Side-chain changes in a minibinder for alkylmercury lyase

The binder covered an exposed strand edge and its neighbouring loops on alkylmercury lyase from Micrococcaceae, a surface mixing greasy side chains with polar and positively charged ones. All structures here, and every gain, loss or tie, were computed rather than measured.

Target sequence: MDFELRTIPGCPNSGPALKLFREALAAEGKDAEPLAVREVTSETEAKELRFHGSPSFIAEGRDLFPAESAPALSCRLYRTGNGLAGLPSPESLRGALHGLDSHE

Starting binder, 67 residues: GSKSYIFIVFRSKKNGKIYVYAADGIIEMTGDVITVPMNKNSYKEYKKIREKIKKSKDYEYLQTIEQ

Structure prediction before any mutation:
């Protein structure tokens, strides 16, 4: 299963997001070695990827947190139990990853 | 990097909905994620907006996010 973290250049959450993704994959018993980081650098690329803001967590080419906003070079905020943050809670990310196991 | 992006989160007391002030606009939070524009921000201007929200009888200040 292929995993990808999509970010913009200079995003302060890129490092923390990568750590979070790796930890969530390990907690769900998934192999993190295929996890790649992709920097989205143009509005054309954002449109092609359906990129909804940095950071985005991708499994099998699909956004684990689907959105209907217009794709753009942009930032992303996640709802957590403690308000909004630049990263999802570990529990939300694990929940999204756990949903992938439904037909495995 | 060294850039900071500032977002101010607030609630309307009239309808209970949550909004994010970002760059030059206000965006309604309608789910578990929201896409927000990123611009270099004037910290002084964002402090003014935050104080205006805190003083408003129509809004409730919730949080400031700095990235």
């Amino acid at each position: 299963m292929d995993f990808e973290l999509r970010t913009i250049p200079g995003c302060p959450n890129s490092g923390p997001a990568l750590k979070l993704f790796r930890e969530a994959l390990a907690a769900e018993g998934k192999d993190a070695e295929p996890l790649a980081v992709r920097e989205v650098t143009s509005e054309t690329e954002a449109k092609e990827l359906r990129f909804h803001g940095s950071p985005s967590f991708i499994a099998e080419g699909r956004d684990l947190f689907p959105a209907e906003s217009a794709p753009a070079l942009s930032c992303r905020l996640y709802r957590t139990g403690n308000g909004l943050a630049g990263l999802p809670s570990p529990e939300s990310l694990r929940g999204a990853l756990h949903g992938l196991d439904s037909h495995e | 990097g060294s850039k900071s992006y500032i977002f101010i989160v607030f609630r309307s007391k009239k309808n209970g909905k949550i909004y994010v002030y970002a760059a030059d606009g206000i965006i309604e939070m309608t789910g578990d994620v929201i896409t927000v524009p990123m611009n270099k921000n004037s910290y002084k201007e964002y402090k003014k907006i935050r104080e205006k929200i805190k003083k408003s009888k129509d809004y409730e200040y919730l949080q400031t996010i700095e990235q």

Binder residues 32 to 36 ran alongside the target's Cys75 to Arg79, with backbone hydrogen bonds from Asp32, Ile34 and Val36. The binder's Phe7, Val9, Val20, Met29 and Ile65 gathered around the target's Leu77 and Leu84. Each candidate was made from the best design so far and compared with it, and all changes were in the binder.

The first candidate changed methionine 29 to glutamate and methionine 38 to leucine. Predicted binding was greatly reduced. Glu29 formed a salt bridge with the target's Arg79 and Leu38 reached its Leu73, but the binder's Ile34 and Val36 lost their side-chain contact with target Leu77. The new charge pair may have been poor compensation for that greasy contact.

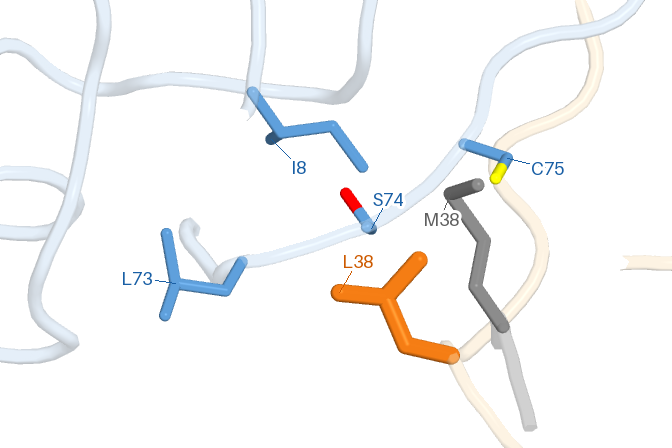
Methionine 38 to leucine, with the old side chain gray, the new one orange, and target Ile8, Leu73, Ser74 and Cys75 blue. The close-ups each come from a single predicted structure, whose polar contacts are dashed; only those that persist from model to model count as bonds in the text.

With aspartate 32 to asparagine, isoleucine 34 to phenylalanine and threonine 35 to arginine, predicted affinity fell sharply. No reliable bound arrangement emerged. Losing the charge that paired with target Arg79, or crowding the strand with larger side chains, could have been responsible.

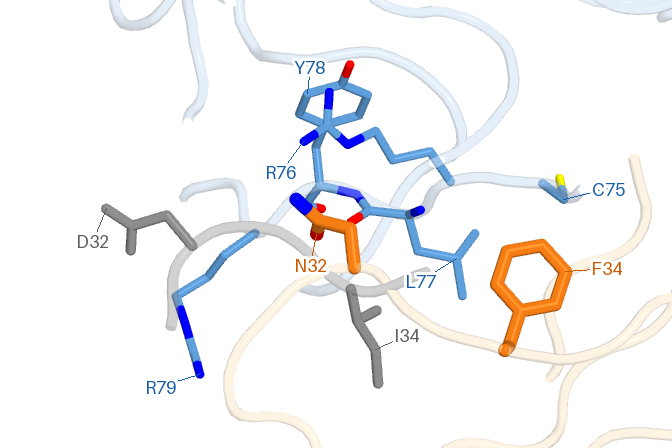
Aspartate 32 to asparagine and isoleucine 34 to phenylalanine, laid onto the earlier pose beside target Cys75 to Arg79.

Changing methionine 29 to leucine and isoleucine 65 to alanine reduced predicted binding substantially. Leu29 kept methionine's partners, but the short Ala65 no longer reached target Leu84, possibly leaving a gap. The binder's Asp32 also lost its salt bridge.

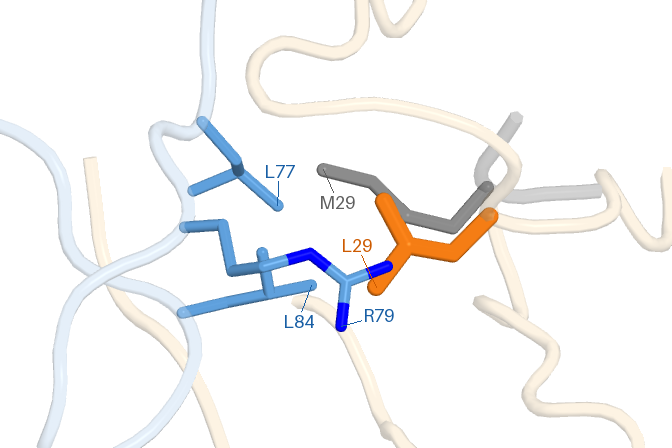
Methionine 29 to leucine near target Leu77, Arg79 and Leu84.

Next came isoleucine 18 to leucine, valine 36 to alanine and glutamine 63 to methionine, and predicted affinity dropped steeply. The binder's placement became uncertain. Alanine offered less surface to the target's Cys75 and Leu77, and methionine could not replace glutamine's hydrogen bond to the target's Leu84 backbone.

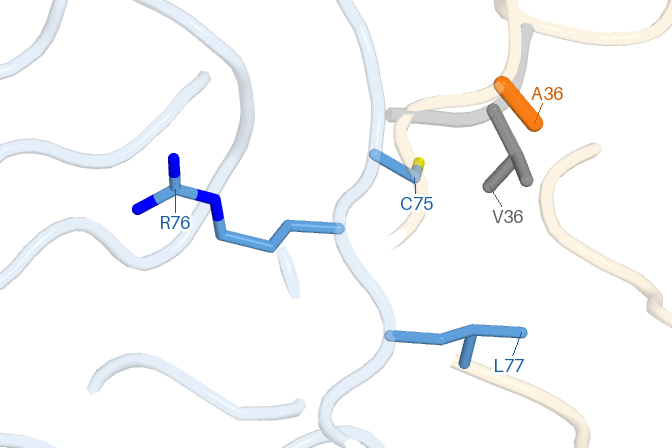
Valine 36 to alanine beside target Cys75, Arg76 and Leu77.

Methionine 29 to aspartate with glycine 31 to serine brought a large fall in predicted affinity. The complex could not be modelled dependably. Aspartate was probably a poor neighbour for target Leu84, and serine may have strained the loop where glycine's backbone had bonded to target Arg79.

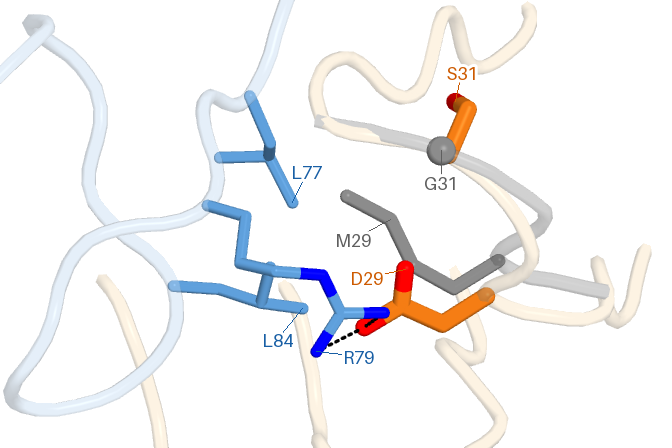
Methionine 29 to aspartate and glycine 31 to serine near target Leu77, Arg79 and Leu84.

When isoleucine 18, valine 20 and isoleucine 34 all became proline, predicted binding was severely reduced. No trustworthy docking remained. Proline lacks the backbone hydrogen that strands donate, so it plausibly disrupted both the binder's sheet and the pairing with target Leu77.

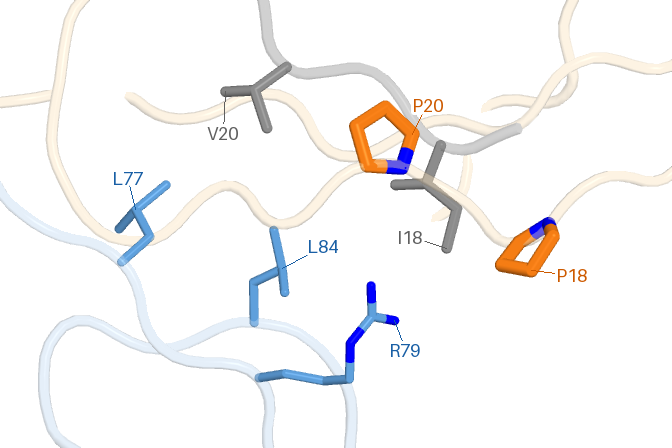
Valine 20 and isoleucine 18 to proline, laid onto the earlier pose near target Leu77, Arg79 and Leu84.

Another candidate combined glycine 1 to tryptophan, valine 20 to alanine and glutamine 67 to tyrosine. Predicted affinity fell a long way. Trp1 reached the target's Pro12, and Tyr67 bonded to its Ser54 and Arg76 backbones, but Ala20 and Ile34 both lost side-chain contact with target Leu77. Additions at the chain ends apparently could not offset a looser centre.

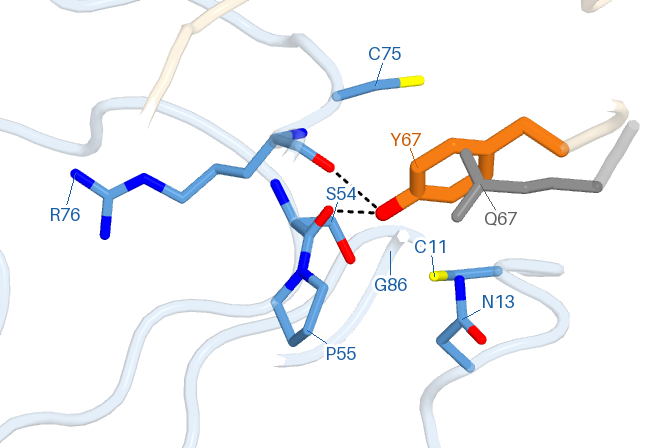
Glutamine 67 to tyrosine among target Asn13, Ser54, Cys75, Arg76 and Gly86.

Phenylalanine 7 to leucine, aspartate 32 to glycine and valine 33 to asparagine together left predicted binding much reduced. The binder found no convincing position. Leucine offered less bulk to the target's Cys75 and Leu77, while glycine and asparagine, both weak strand formers, may have loosened the paired edge.

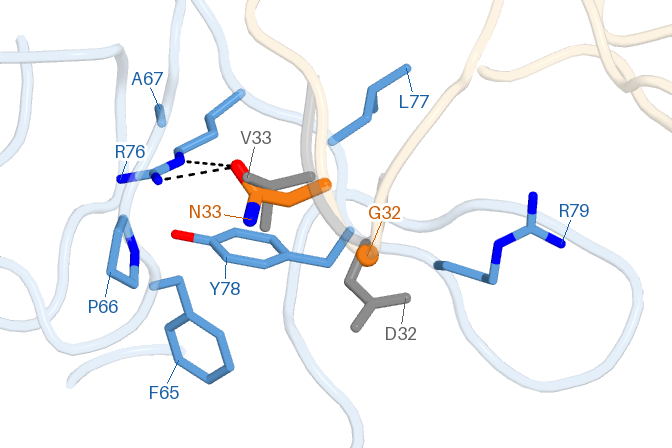
Valine 33 to asparagine and aspartate 32 to glycine near target Phe65, Arg76, Tyr78 and Arg79.

With valine 33 to threonine and threonine 35 to serine, predicted binding was improved. Threonine, shaped like valine, still rested against the target's Phe65, Arg76 and Tyr78, and it added a hydrogen bond to Arg76. Ser35 gave up close packing with target His52 but kept the bonds to that residue's backbone and to target Ser69. The added bond was a plausible cause, though neither change was tested alone. Both were carried forward.

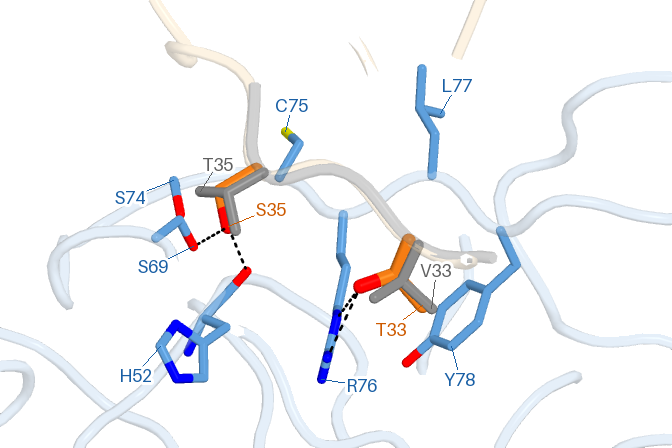
Valine 33 to threonine and threonine 35 to serine near target His52, Ser69, Arg76 and Tyr78.

Isoleucine 34 to valine with glutamate 51 to asparagine left predicted binding essentially unchanged. Valine, also branched and suited to strands, preserved the backbone pairing and side-chain contact with target Leu77. Binder position 51 stayed clear of the target. Neither change was kept.

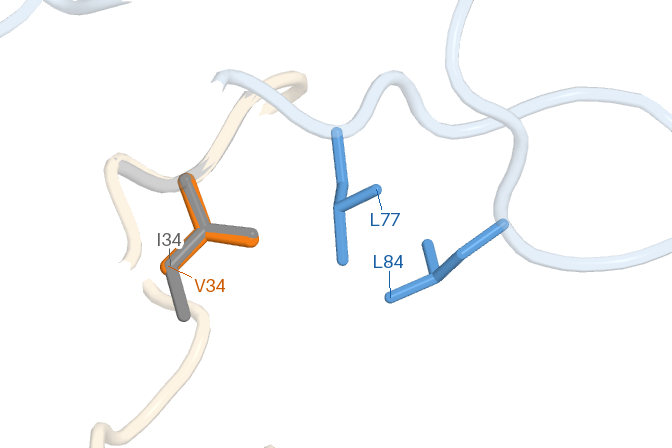
Isoleucine 34 to valine beside target Leu77 and Leu84.

Predicted affinity fell when isoleucine 34 to valine was joined by tyrosine 5 to proline and lysine 52 to glutamate. Val34 held its contacts, but Pro5 only grazed target Cys75, where tyrosine had rested. Proline in a strand was the likelier culprit, although the charge reversal away from the interface could have contributed.

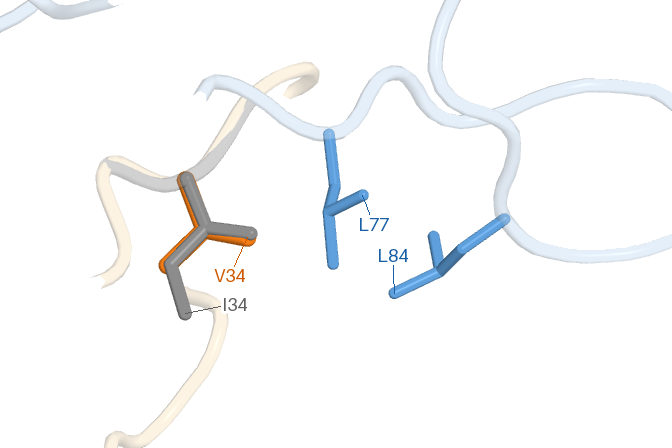
Isoleucine 34 to valine near target Leu77 and Leu84.

For methionine 29 to leucine, isoleucine 34 to valine and threonine 64 to isoleucine, predicted affinity stayed about level. Leu29 and Val34 retained their partners, Ile64 made no lasting target contact, and the best design so far stood. This tolerance of Leu29 suggested that Ala65 had been the costlier change in their earlier pairing.

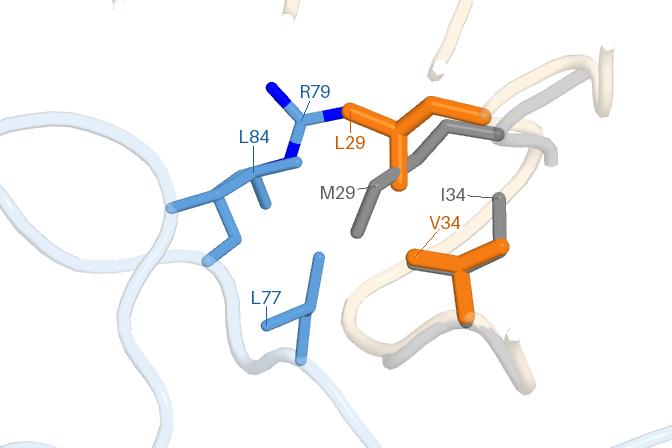
Isoleucine 34 to valine and methionine 29 to leucine near target Leu77, Arg79 and Leu84.

Valine 9 to lysine plus glycine 31 to asparagine greatly reduced predicted binding. The bound structure was left in doubt. Lysine put a charge where valine had met the greasy target Leu84, and asparagine may have distorted the loop beside target Arg79.

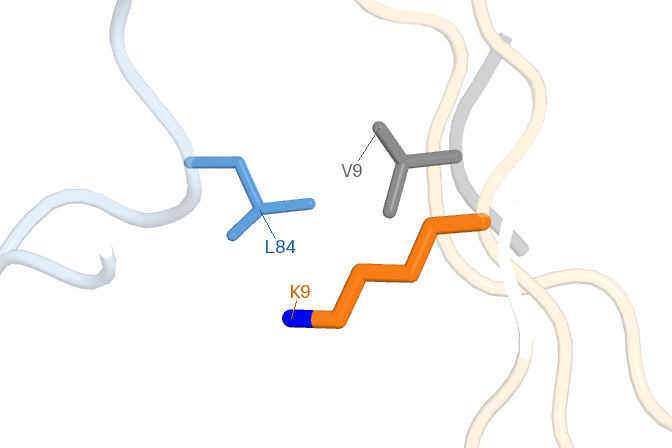
Valine 9 to lysine beside target Leu84.

A candidate carrying phenylalanine 7 to methionine, isoleucine 18 to alanine and isoleucine 34 to leucine showed a steep fall in predicted affinity. Met7 lost target Cys75, Ala18 lost a faint contact with target Arg79, and Leu34 met target Leu77 only through the backbone. Together they probably thinned the hydrophobic face.

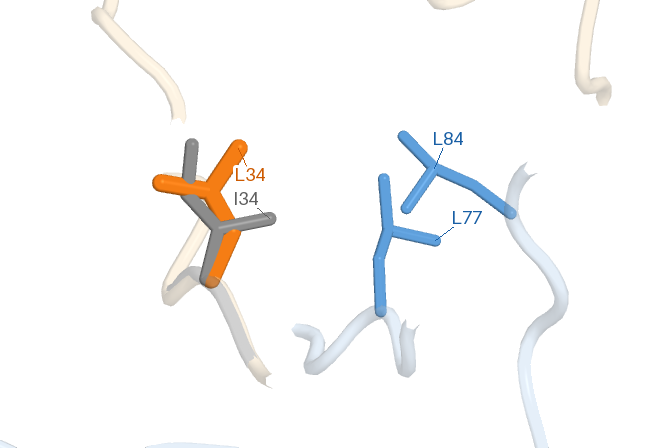
Isoleucine 34 to leucine beside target Leu77 and Leu84.

After glycine 31 to asparagine, glutamine 63 to arginine and glutamine 67 to asparagine, predicted binding was sharply reduced. The modelled placement was unreliable. The glutamines had bonded to the target's Leu84 backbone and Asn13, and replacements of different reach may have missed those partners, though the loss of glycine was also suspect.

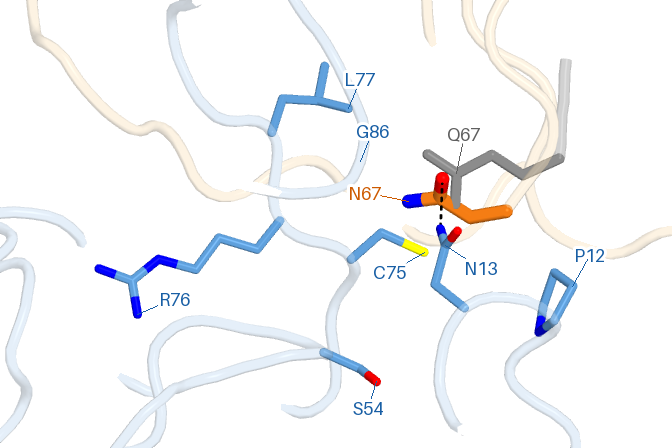
Glutamine 67 to asparagine near target Pro12, Asn13, Leu77 and Gly86.

Glycine 31 to aspartate, aspartate 32 to glutamine and threonine 33 to asparagine lowered predicted affinity. Asp31 lost the backbone bond to target Arg79, although Gln32 kept its own. Asn33 still bonded to target Arg76 but no longer nestled against it or target Phe65, hinting that threonine's shape mattered alongside its polarity.

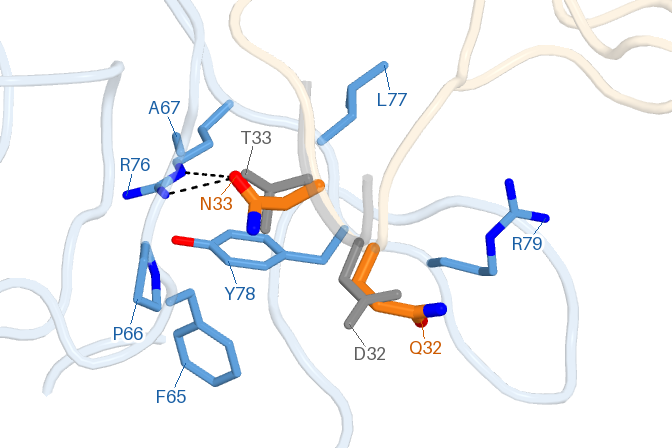
Threonine 33 to asparagine and aspartate 32 to glutamine near target Phe65, Arg76, Tyr78 and Arg79.

With phenylalanine 7 to tryptophan, isoleucine 18 to valine and isoleucine 34 to leucine, predicted binding was about the same. Leu34 again lost side-chain contact with target Leu77, but Trp7 covered the target's Cys75 and Leu77, and the binder's Val20 now reached that leucine too. More bulk at positions 7 and 18 than in the earlier Leu34 candidate may have compensated. These changes were not retained.

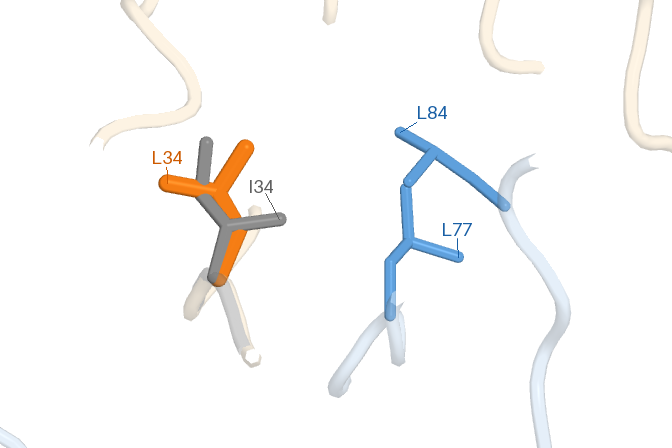
Isoleucine 34 to leucine near target Leu77 and Leu84.

Serine 2 to proline, methionine 38 to asparagine and glutamate 66 to isoleucine came together, and predicted affinity rose. Asn38 stayed against the target's Ile8 and Ser74, left its Cys75, and bonded to its Leu73 backbone, as a polar amide can. Elsewhere in the binder, Tyr5 reached target Pro12, Gln67 bonded to the target's Gly86 backbone, and Ser35 switched from target His52 and Ser69 to Ser74, while Phe7 lost target Cys75. Pro2 and Ile66 made no lasting target contact, but indirect effects could not be excluded. All three changes were carried forward.

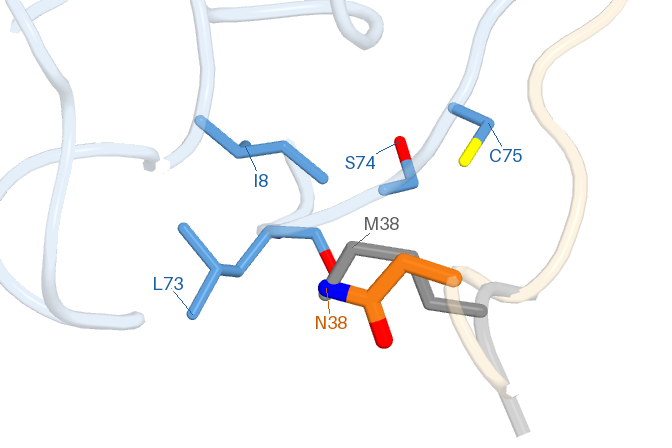
Methionine 38 to asparagine beside target Ile8, Leu73, Ser74 and Cys75.

Valine 9 to leucine with glycine 31 to asparagine reduced predicted binding heavily. No credible complex emerged. Leucine remained greasy but may have fitted poorly against target Leu84. Every candidate that replaced Gly31 had lost ground, though always with other changes present.

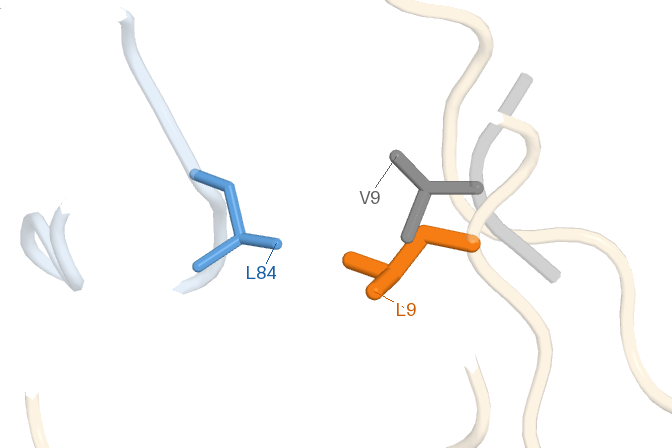
Valine 9 to leucine beside target Leu84.

The best design overall carried Pro2, Thr33, Ser35, Asn38 and Ile66. Its predicted binding was greatly improved over the start, and its interface was modelled with confidence.

Final binder: GPKSYIFIVFRSKKNGKIYVYAADGIIEMTGDTISVPNNKNSYKEYKKIREKIKKSKDYEYLQTIIQ

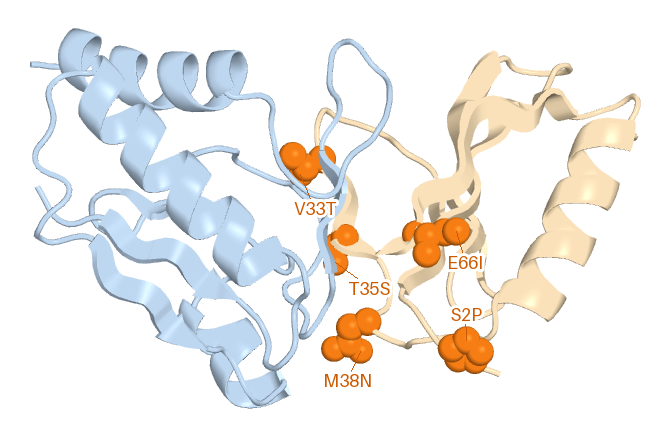
The final complex, with the target pale blue, the binder pale orange, and side chains that differ from the start as orange spheres.

For this target, the predictions favored a strand pairing with its Cys75, Leu77 and Arg79 through binder positions 36, 34 and 32. Hydrophobic cover for the target's Leu77 and Leu84 came from an aromatic residue at binder position 7, valine at 9 and 36, methionine or leucine at 29, isoleucine or valine at 34, and isoleucine at 65. Around that centre, the favored binder had Gly31 and Asp32 facing target Arg79, Thr33 bonding to target Arg76, small polar residues at 35 and 38, and glutamines at 63 and 67.

The predictions disfavored prolines in strands, alanines or charges on the greasy face, and replacements for Gly31. Because changes always came in groups, these preferences remained inferences about individual positions.